# Nanobody mutations at a helix and strand surface of elongation factor 2

A methionine projected from a target helix toward neighboring strands, marking the site examined here. The target was translation elongation factor 2 (EF-2/EF-G) from Actinomycetes, possibly a single domain of it, and the binder was a nanobody. All structures and binding outcomes were computed, not measured.

Target sequence: MREAAAAAGVNLLEPIDDVTVQVPDDLVGSVMSDLAARRGRVLGTDKADEGRTVVRAEIPEVELTRYAIDLRSLSHGAGTFTRQFARYEPMPESAAARVRRSA

Starting nanobody: QVQLQESGGGLEQPGGSLRLSCATSGVDIDIQFVGWYRQAPGKQRELVATFFPEGPPYYADFVEGRFTISRDNAKNTVYLQMNGLRPEDTAVYYCHANVYDLGERKSKEYWGQGTQVTVSS

Predicted starting complex, target first:
Amino acid sequence: MREAAAAAGVNLLEPIDDVTVQVPDDLVGSVMSDLAARRGRVLGTDKADEGRTVVRAEIPEVELTRYAIDLRSLSHGAGTFTRQFARYEPMPESAAARVRRSA
Amino acid sequence: QVQLQESGGGLEQPGGSLRLSCATSGVDIDIQFVGWYRQAPGKQRELVATFFPEGPPYYADFVEGRFTISRDNAKNTVYLQMNGLRPEDTAVYYCHANVYDLGERKSKEYWGQGTQVTVSS
Repeated sequence: MREAAAAAGVNLLEPIDDVTVQVPDDLVGSVMSDLAARRGRVLGTDKADEGRTVVRAEIPEVELTRYAIDLRSLSHGAGTFTRQFARYEPMPESAAARVRRSA
Repeated sequence: QVQLQESGGGLEQPGGSLRLSCATSGVDIDIQFVGWYRQAPGKQRELVATFFPEGPPYYADFVEGRFTISRDNAKNTVYLQMNGLRPEDTAVYYCHANVYDLGERKSKEYWGQGTQVTVSS
């Protein structure tokens, strides 16, 4: 149930995904900045194959709508990612306000 | 609110060591994205080392095992131990925090004023 009773003053809920992004080491900073700009919480990194790093983050699912395209552009095709639903969380008021204006 | 104050920079010879300190307030360094960036003259600011909320700290490739990030939660202080210093390590080193507000799901970045590290050639 993603919809909340906004008219009754309760917060809307939105799905949050666990995301991993694998990129060449020199793109880690750019990936972290991009994820943060899409309301992502960067949780950590792990070493992957030589010269590559996995970045782990939690991100609202709505912010991932274009991510495959955006990552390909940012990484010049070298990046890959996975995503998995983690949980629902209350939608923050700033994000909820944007949803209301767009509707 | 959030304040970051670096110290410990100075002049060193190649192969020498320095320990940088970042005194923090208004941030929980145990669970936040907190670390060090540097900026050499004419270059862009680059990540050196950082703690994350989970897992081990991250080090940039150019560190090559020479630097170690650590923290003392009781003192709210983050350290960068720099060994094997080289002239190319010459830069202003900045303490950085990315404070993530879970309620707003929004990042806000904070920077210290920087501390100069100079390694003579």

Numbering ran sequentially along each chain, without an antibody scheme. Every mutation was in the binder, and each mutant was compared with the current lead, initially the starting nanobody.

## Y to T at position 58, G to A at 103, S to R at 107

This mutant was predicted to lose much affinity, and no reliable complex emerged. In CDR2, Y58 had rested on target V28 and T45, which a short threonine might struggle to reach. Both CDR3 residues had only grazed the target.

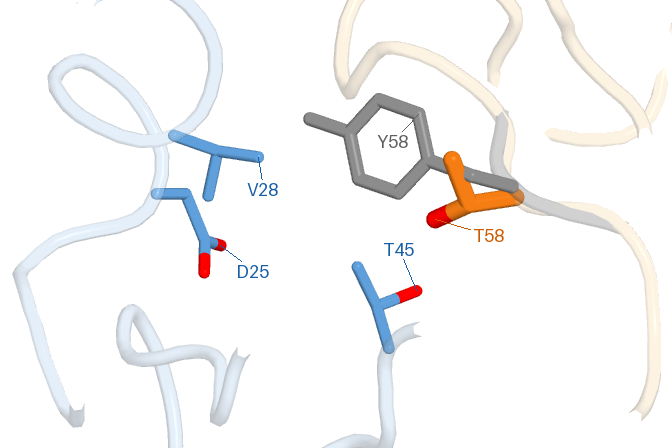
Y to T at position 58, overlaid on the earlier pose near target D25, V28 and T45, with old side chains gray, new ones orange and target residues blue. Throughout, dashed lines are the polar contacts of just the one model drawn; a bond that most other predictions lack is treated as absent in the text.

## Y to D at position 100, R to Q at 105

Swapping in these CDR3 residues left a far weaker predicted binder with no dependable pose. Y100 had covered target R39, G40 and R41, while R105 formed salt bridges to target E58 and E89. Losing the ring, the positive charge or both could have been responsible.

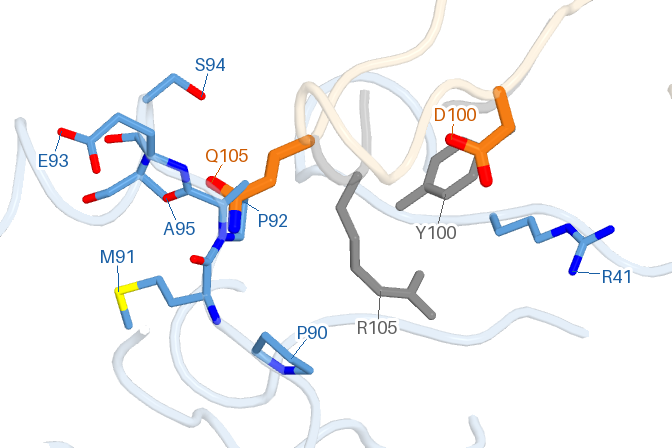
The mutations at 100 and 105, overlaid on the earlier pose near target R41 and P90 to A95.

## F to D at position 33, P to K at 53

In silico, affinity declined sharply, and the binder could not be placed confidently. F33 in CDR1 had packed against target M32 and V42, and P53 in CDR2 against target L43. Charges probably suited these nonpolar partners poorly.

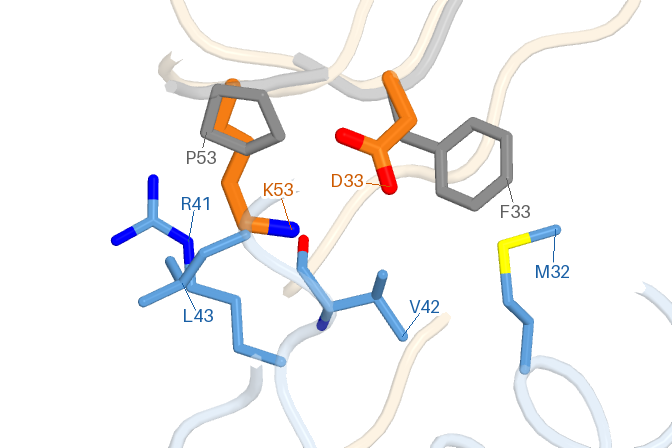
The mutations at 33 and 53, overlaid on the earlier pose near target M32, V42 and L43.

## Y to F at position 100, E to D at 109

This mutant was predicted to gain affinity and became the lead. F100 gave up tyrosine's hydrogen bond to the target R39 backbone but stayed against G40 and R41. Binder R105 gained bonds to the backbones of target R39 and E58, possibly compensating. Neither acid at CDR3 position 109 made steady contact.

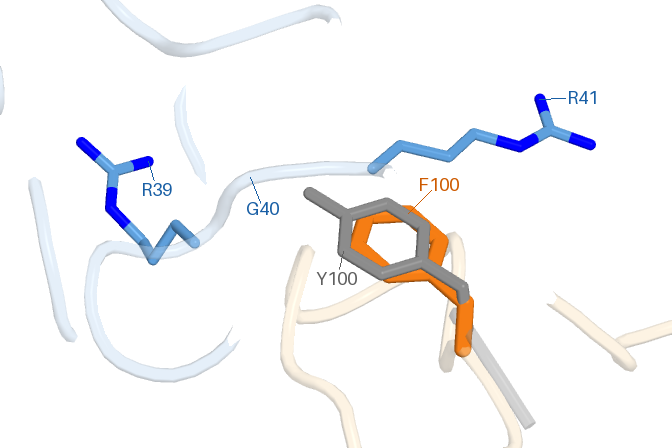
Y to F at position 100 beside target R39, G40 and R41.

## S to K at position 107

Swapping in lysine alone greatly weakened predicted binding and left the pose unresolved. S107 had just brushed target A36. A long, positive side chain may have been crowded by that helix or repelled by target R41.

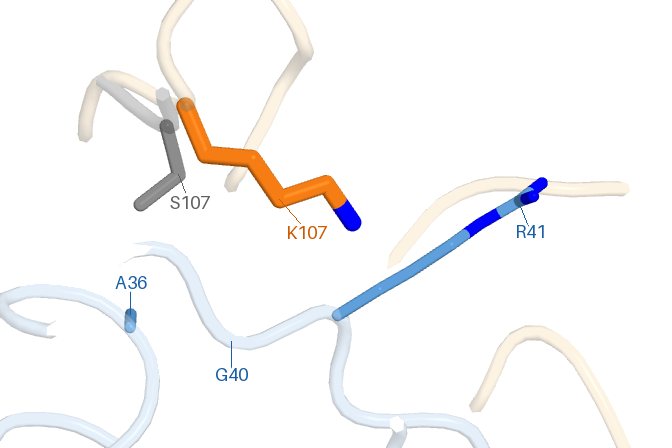
S to K at position 107, overlaid on the earlier pose near target A36, G40 and R41.

## F to Y at position 33, F to L at 52, K to T at 106

In silico, affinity improved, and all three mutations were carried forward. Y33 preserved the aromatic packing on target M32 and V42. The smaller L52 in CDR2 kept target M32, G44 and T45 but released V42 and L43, while binder P53 picked up V42. T106 lost a faint contact with target S94. These shifts did not clearly explain the gain.

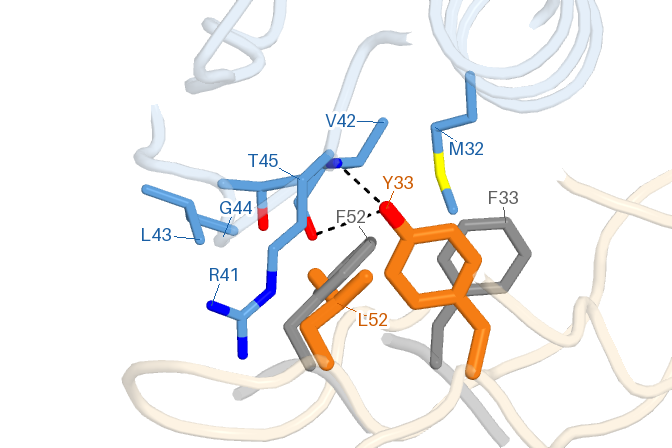
The mutations at 33 and 52 beside target M32 and R41 to T45.

## L to F at position 52, G to S at 103, S to G at 107

This mutant was predicted to lose affinity. F52 regained target V42 and L43, and S103, like the glycine, only skimmed target P92. G107 lost the hydrogen bond that serine made in the lead to the target A36 backbone. Binder P53 and Y58 also let go of target V42 and T45, respectively, so no single cause stood out.

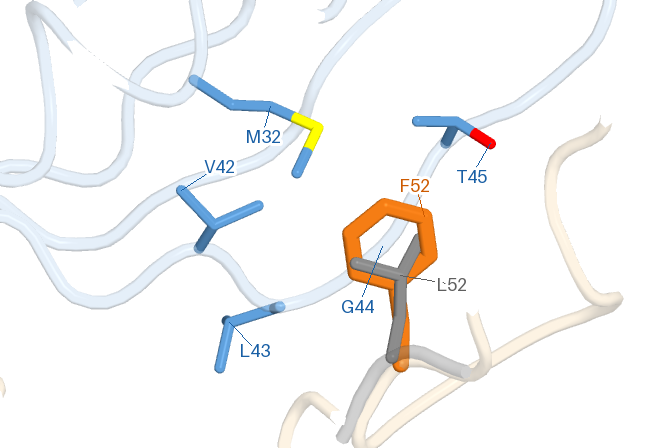
L to F at position 52 beside target M32 and V42 to T45.

## F to Y at position 100, L to I at 102, S to R at 107

Swapping in this CDR3 trio gave a much weaker predicted binder without a credible pose. F100 had leaned on target R41, which L102 only grazed. Since the starting design accommodated Y100, suspicion fell on R107, which resembled the earlier lysine and replaced the serine bonded to target A36.

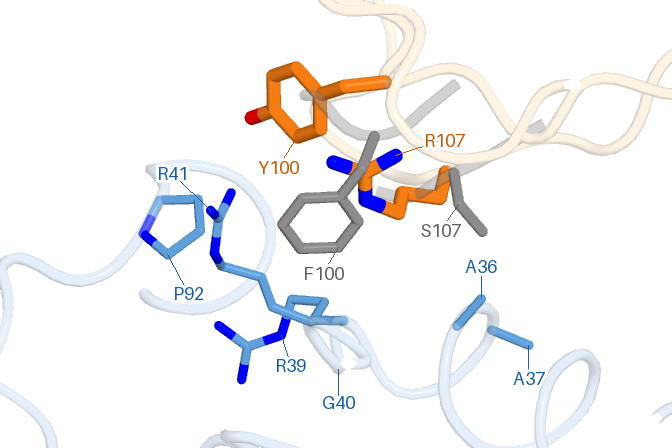
The mutations at 100 and 107, overlaid near target A36, A37 and R39 to R41.

## L to F at position 52, E to D at 54, S to Y at 107

In silico, affinity fell steeply, and no pose was trustworthy. E54 in CDR2 had paired its backbone with target L43 and its charge with target R56. Aspartate might have fallen short of R56, or tyrosine crowded target A36. F52 had fitted before and seemed less suspect.

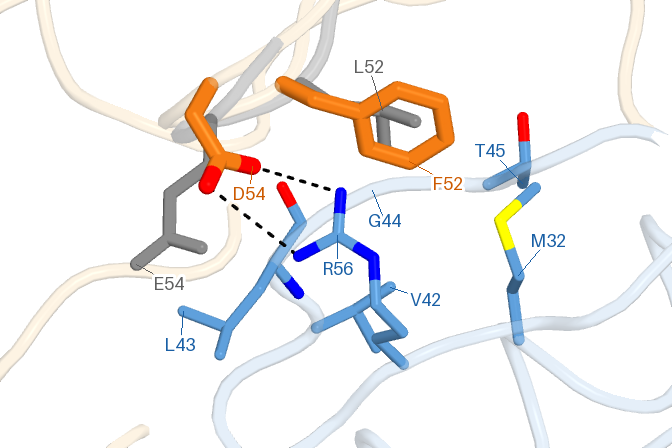
The mutations at 52 and 54, overlaid near target M32, V42 to T45 and R56.

## P to I at position 53, F to T at 100, R to H at 105

This mutant was predicted to lose much affinity. I53 gained a backbone bond to target L43, and framework D61 a salt bridge to target K47. However, T100 left target R41, and H105 traded arginine's hydrogen bonds and E89 salt bridge for packing on target P92. The CDR3 losses probably outweighed the gains.

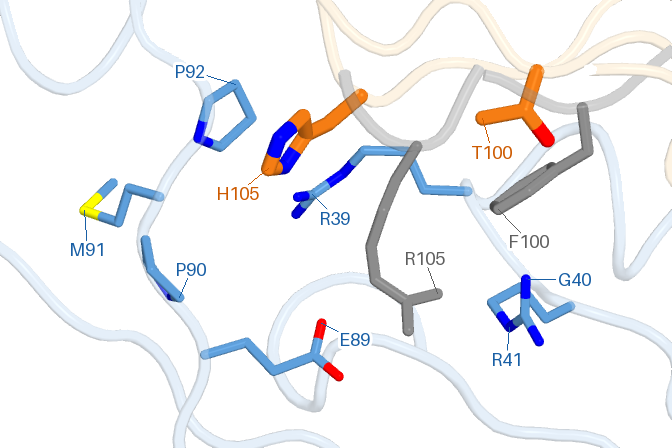
The mutations at 100 and 105 beside target R39 to R41 and E89 to P92.

## G to E at position 103, R to Q at 105, S to F at 107

Swapping in these residues weakened predicted binding and shifted the pose. E103 found no steady partner, Q105 lost the salt bridge to target E89, and F107 lay against target R41 instead of bonding to A36. Binder L52 and Y58 both slipped off target T45, suggesting that CDR3 changes could unsettle CDR2.

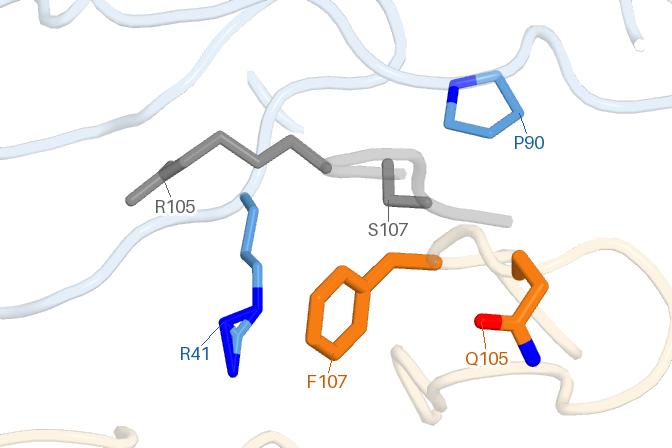
The mutations at 105 and 107 near target R41 and P90, with the old binder overlaid on the new pose.

## Y to P at position 33, E to L at 54, R to K at 105

In silico, affinity dropped heavily, with no convincing complex. Proline removed the ring covering target M32 and V42, and leucine removed the charge facing target R56. Lysine kept the charge opposite target E89 but offered fewer hydrogen bond donors. Their effects could not be separated.

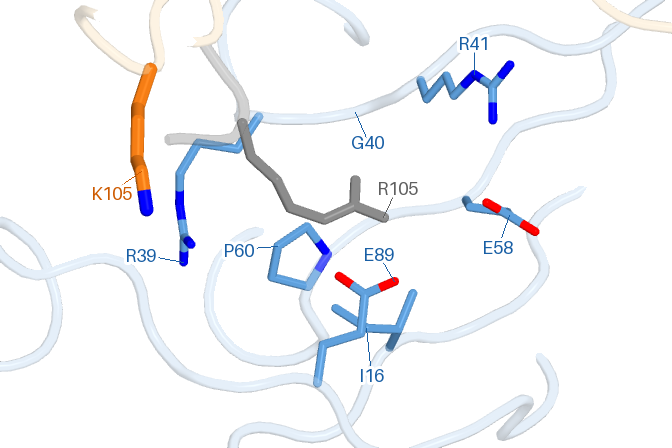
R to K at position 105, overlaid on the earlier pose near target R39, E58 and E89.

## I to S at position 29, Q to N at 32, L to F at 52

This mutant was predicted to gain affinity and took over as lead. In CDR1, position 29 stayed clear of the target, but N32 bonded to the backbones of target G40 and V42, where glutamine had made no steady contact. F52 again spanned target M32 and V42 to T45, and binder D61 paired with target K47. Together these plausibly offset the lost backbone bond between binder E54 and target L43.

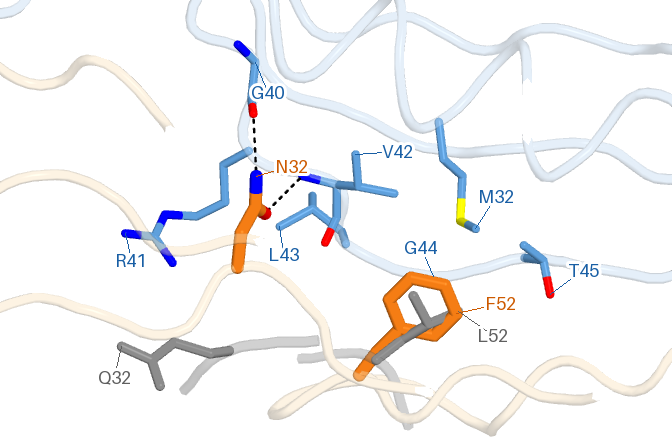
The mutations at 32 and 52 beside target M32 and G40 to T45.

## N to D at position 32, R to Q at 105

Swapping in this pair left a weaker predicted binder. D32 lost both backbone bonds, perhaps because aspartate lacks asparagine's donor group, and Q105 lost the salt bridge to target E89. Binder E54 recovered its bond to target L43, evidently without making up the difference.

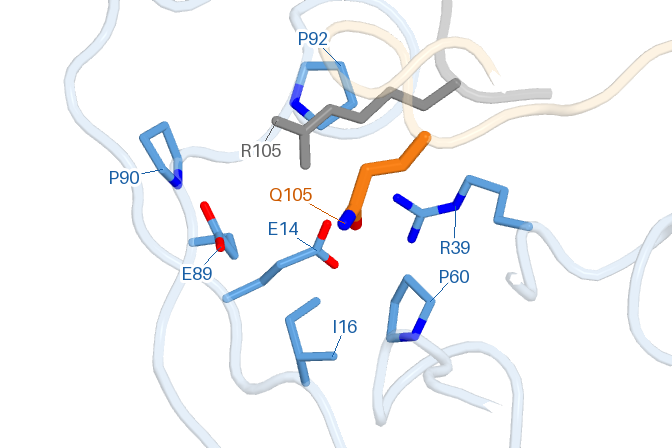
R to Q at position 105 near target I16, R39, P60 and E89.

## Y to I at position 58, G to K at 103, R to D at 105

In silico, affinity declined severely, and the pose was uncertain. Y58 had bonded to the target D25 backbone and covered V28, T45 and T53, a reach isoleucine lacked. D105 may also have repelled target E89. G103 had made no steady contact.

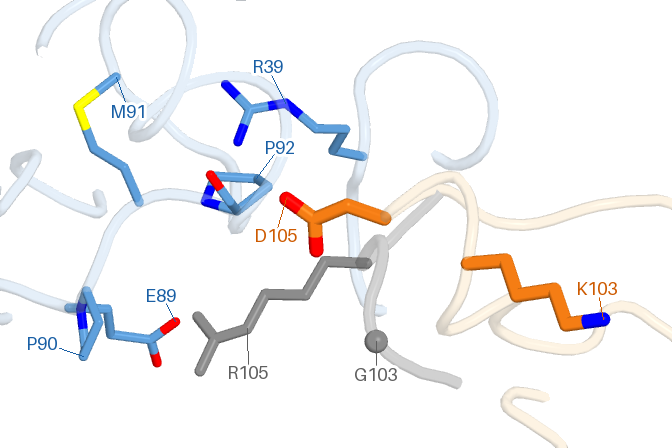
The mutations at 103 and 105, overlaid on the earlier pose near target R39 and E89 to P92.

## F to W at position 100, E to T at 104

This mutant was predicted to roughly match the current lead, which was retained. W100 extended the packing on target G40 and R41 to R39, while T104 lost glutamate's hydrogen bond to target S94. The effects may have cancelled, or both been small.

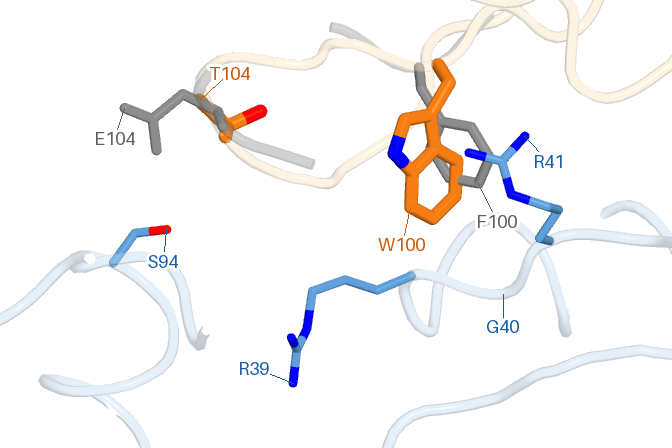
The mutations at 100 and 104 beside target R39 to R41 and S94.

## Y to F at position 33, G to P at 55, Y to P at 58

Swapping in these residues reduced predicted binding. F33 still packed on target M32 but lost tyrosine's bond to its backbone. P55 lost a marginal contact with target L43, and P58 kept only target T45. The salt bridge from binder D61 to target K47 also disappeared.

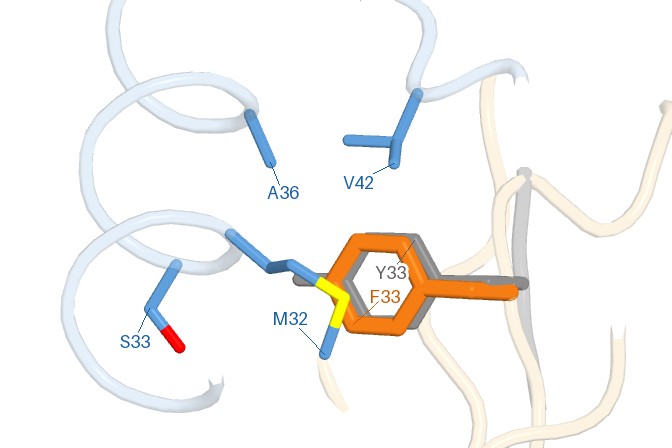
Y to F at position 33 beside target M32, S33, A36 and V42.

## S to G at position 107

In silico, affinity improved, and this mutant became the lead. G107 bonded to target A36 backbone to backbone, and binder Y33 and D109 gained hydrogen bonds to target S33. Removing the side chain may have let CDR3 settle against the helix. Glycine had made no such contact in the earlier triple mutant, so its benefit appeared to depend on its surroundings.

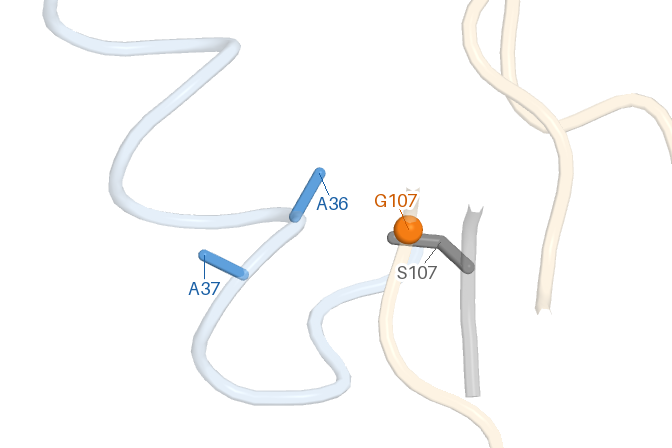
S to G at position 107 beside target A36 and A37.

## The final design and the target's preferences

The last mutant was the best overall, with a confidently modelled interface and far stronger predicted binding than the start. It carried the new residues S29, N32, Y33, F100, T106, G107 and D109.

Final nanobody: QVQLQESGGGLEQPGGSLRLSCATSGVDSDINYVGWYRQAPGKQRELVATFFPEGPPYYADFVEGRFTISRDNAKNTVYLQMNGLRPEDTAVYYCHANVFDLGERTGKDYWGQGTQVTVSS

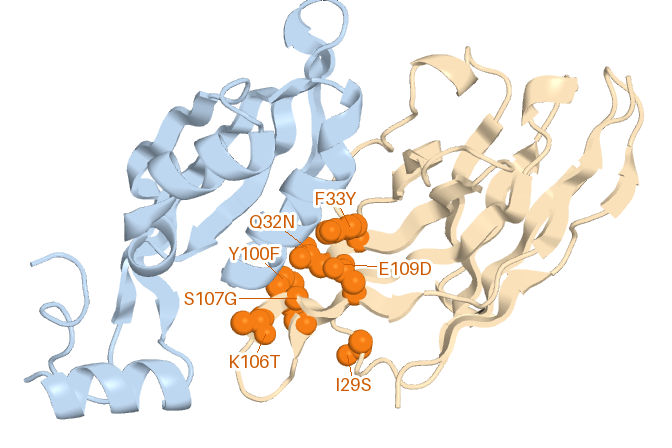
The final complex, with the target pale blue, the binder pale orange and side chains differing from the start as orange spheres.

The predictions favored aromatic cover for the target's nonpolar patch: binder Y33 and F52 over M32 and V42, and binder Y58 over V28 and T45, although leucine also served at 52. Target G40 and R41 suited a ring at binder position 100. Exposed target backbone offered hydrogen bonds, at G40 and V42 to binder N32, and at A36 to binder G107.

The predictions disfavored large side chains at 107, charge at 32 or 33, and loss of the rings at 33, 58 or 100. Every mutant replacing R105 also fared worse, although that arginine had no salt bridge in the final model. Only the lysine and glycine mutations at 107 were tested alone, so the other preferences remained inferences from combined changes.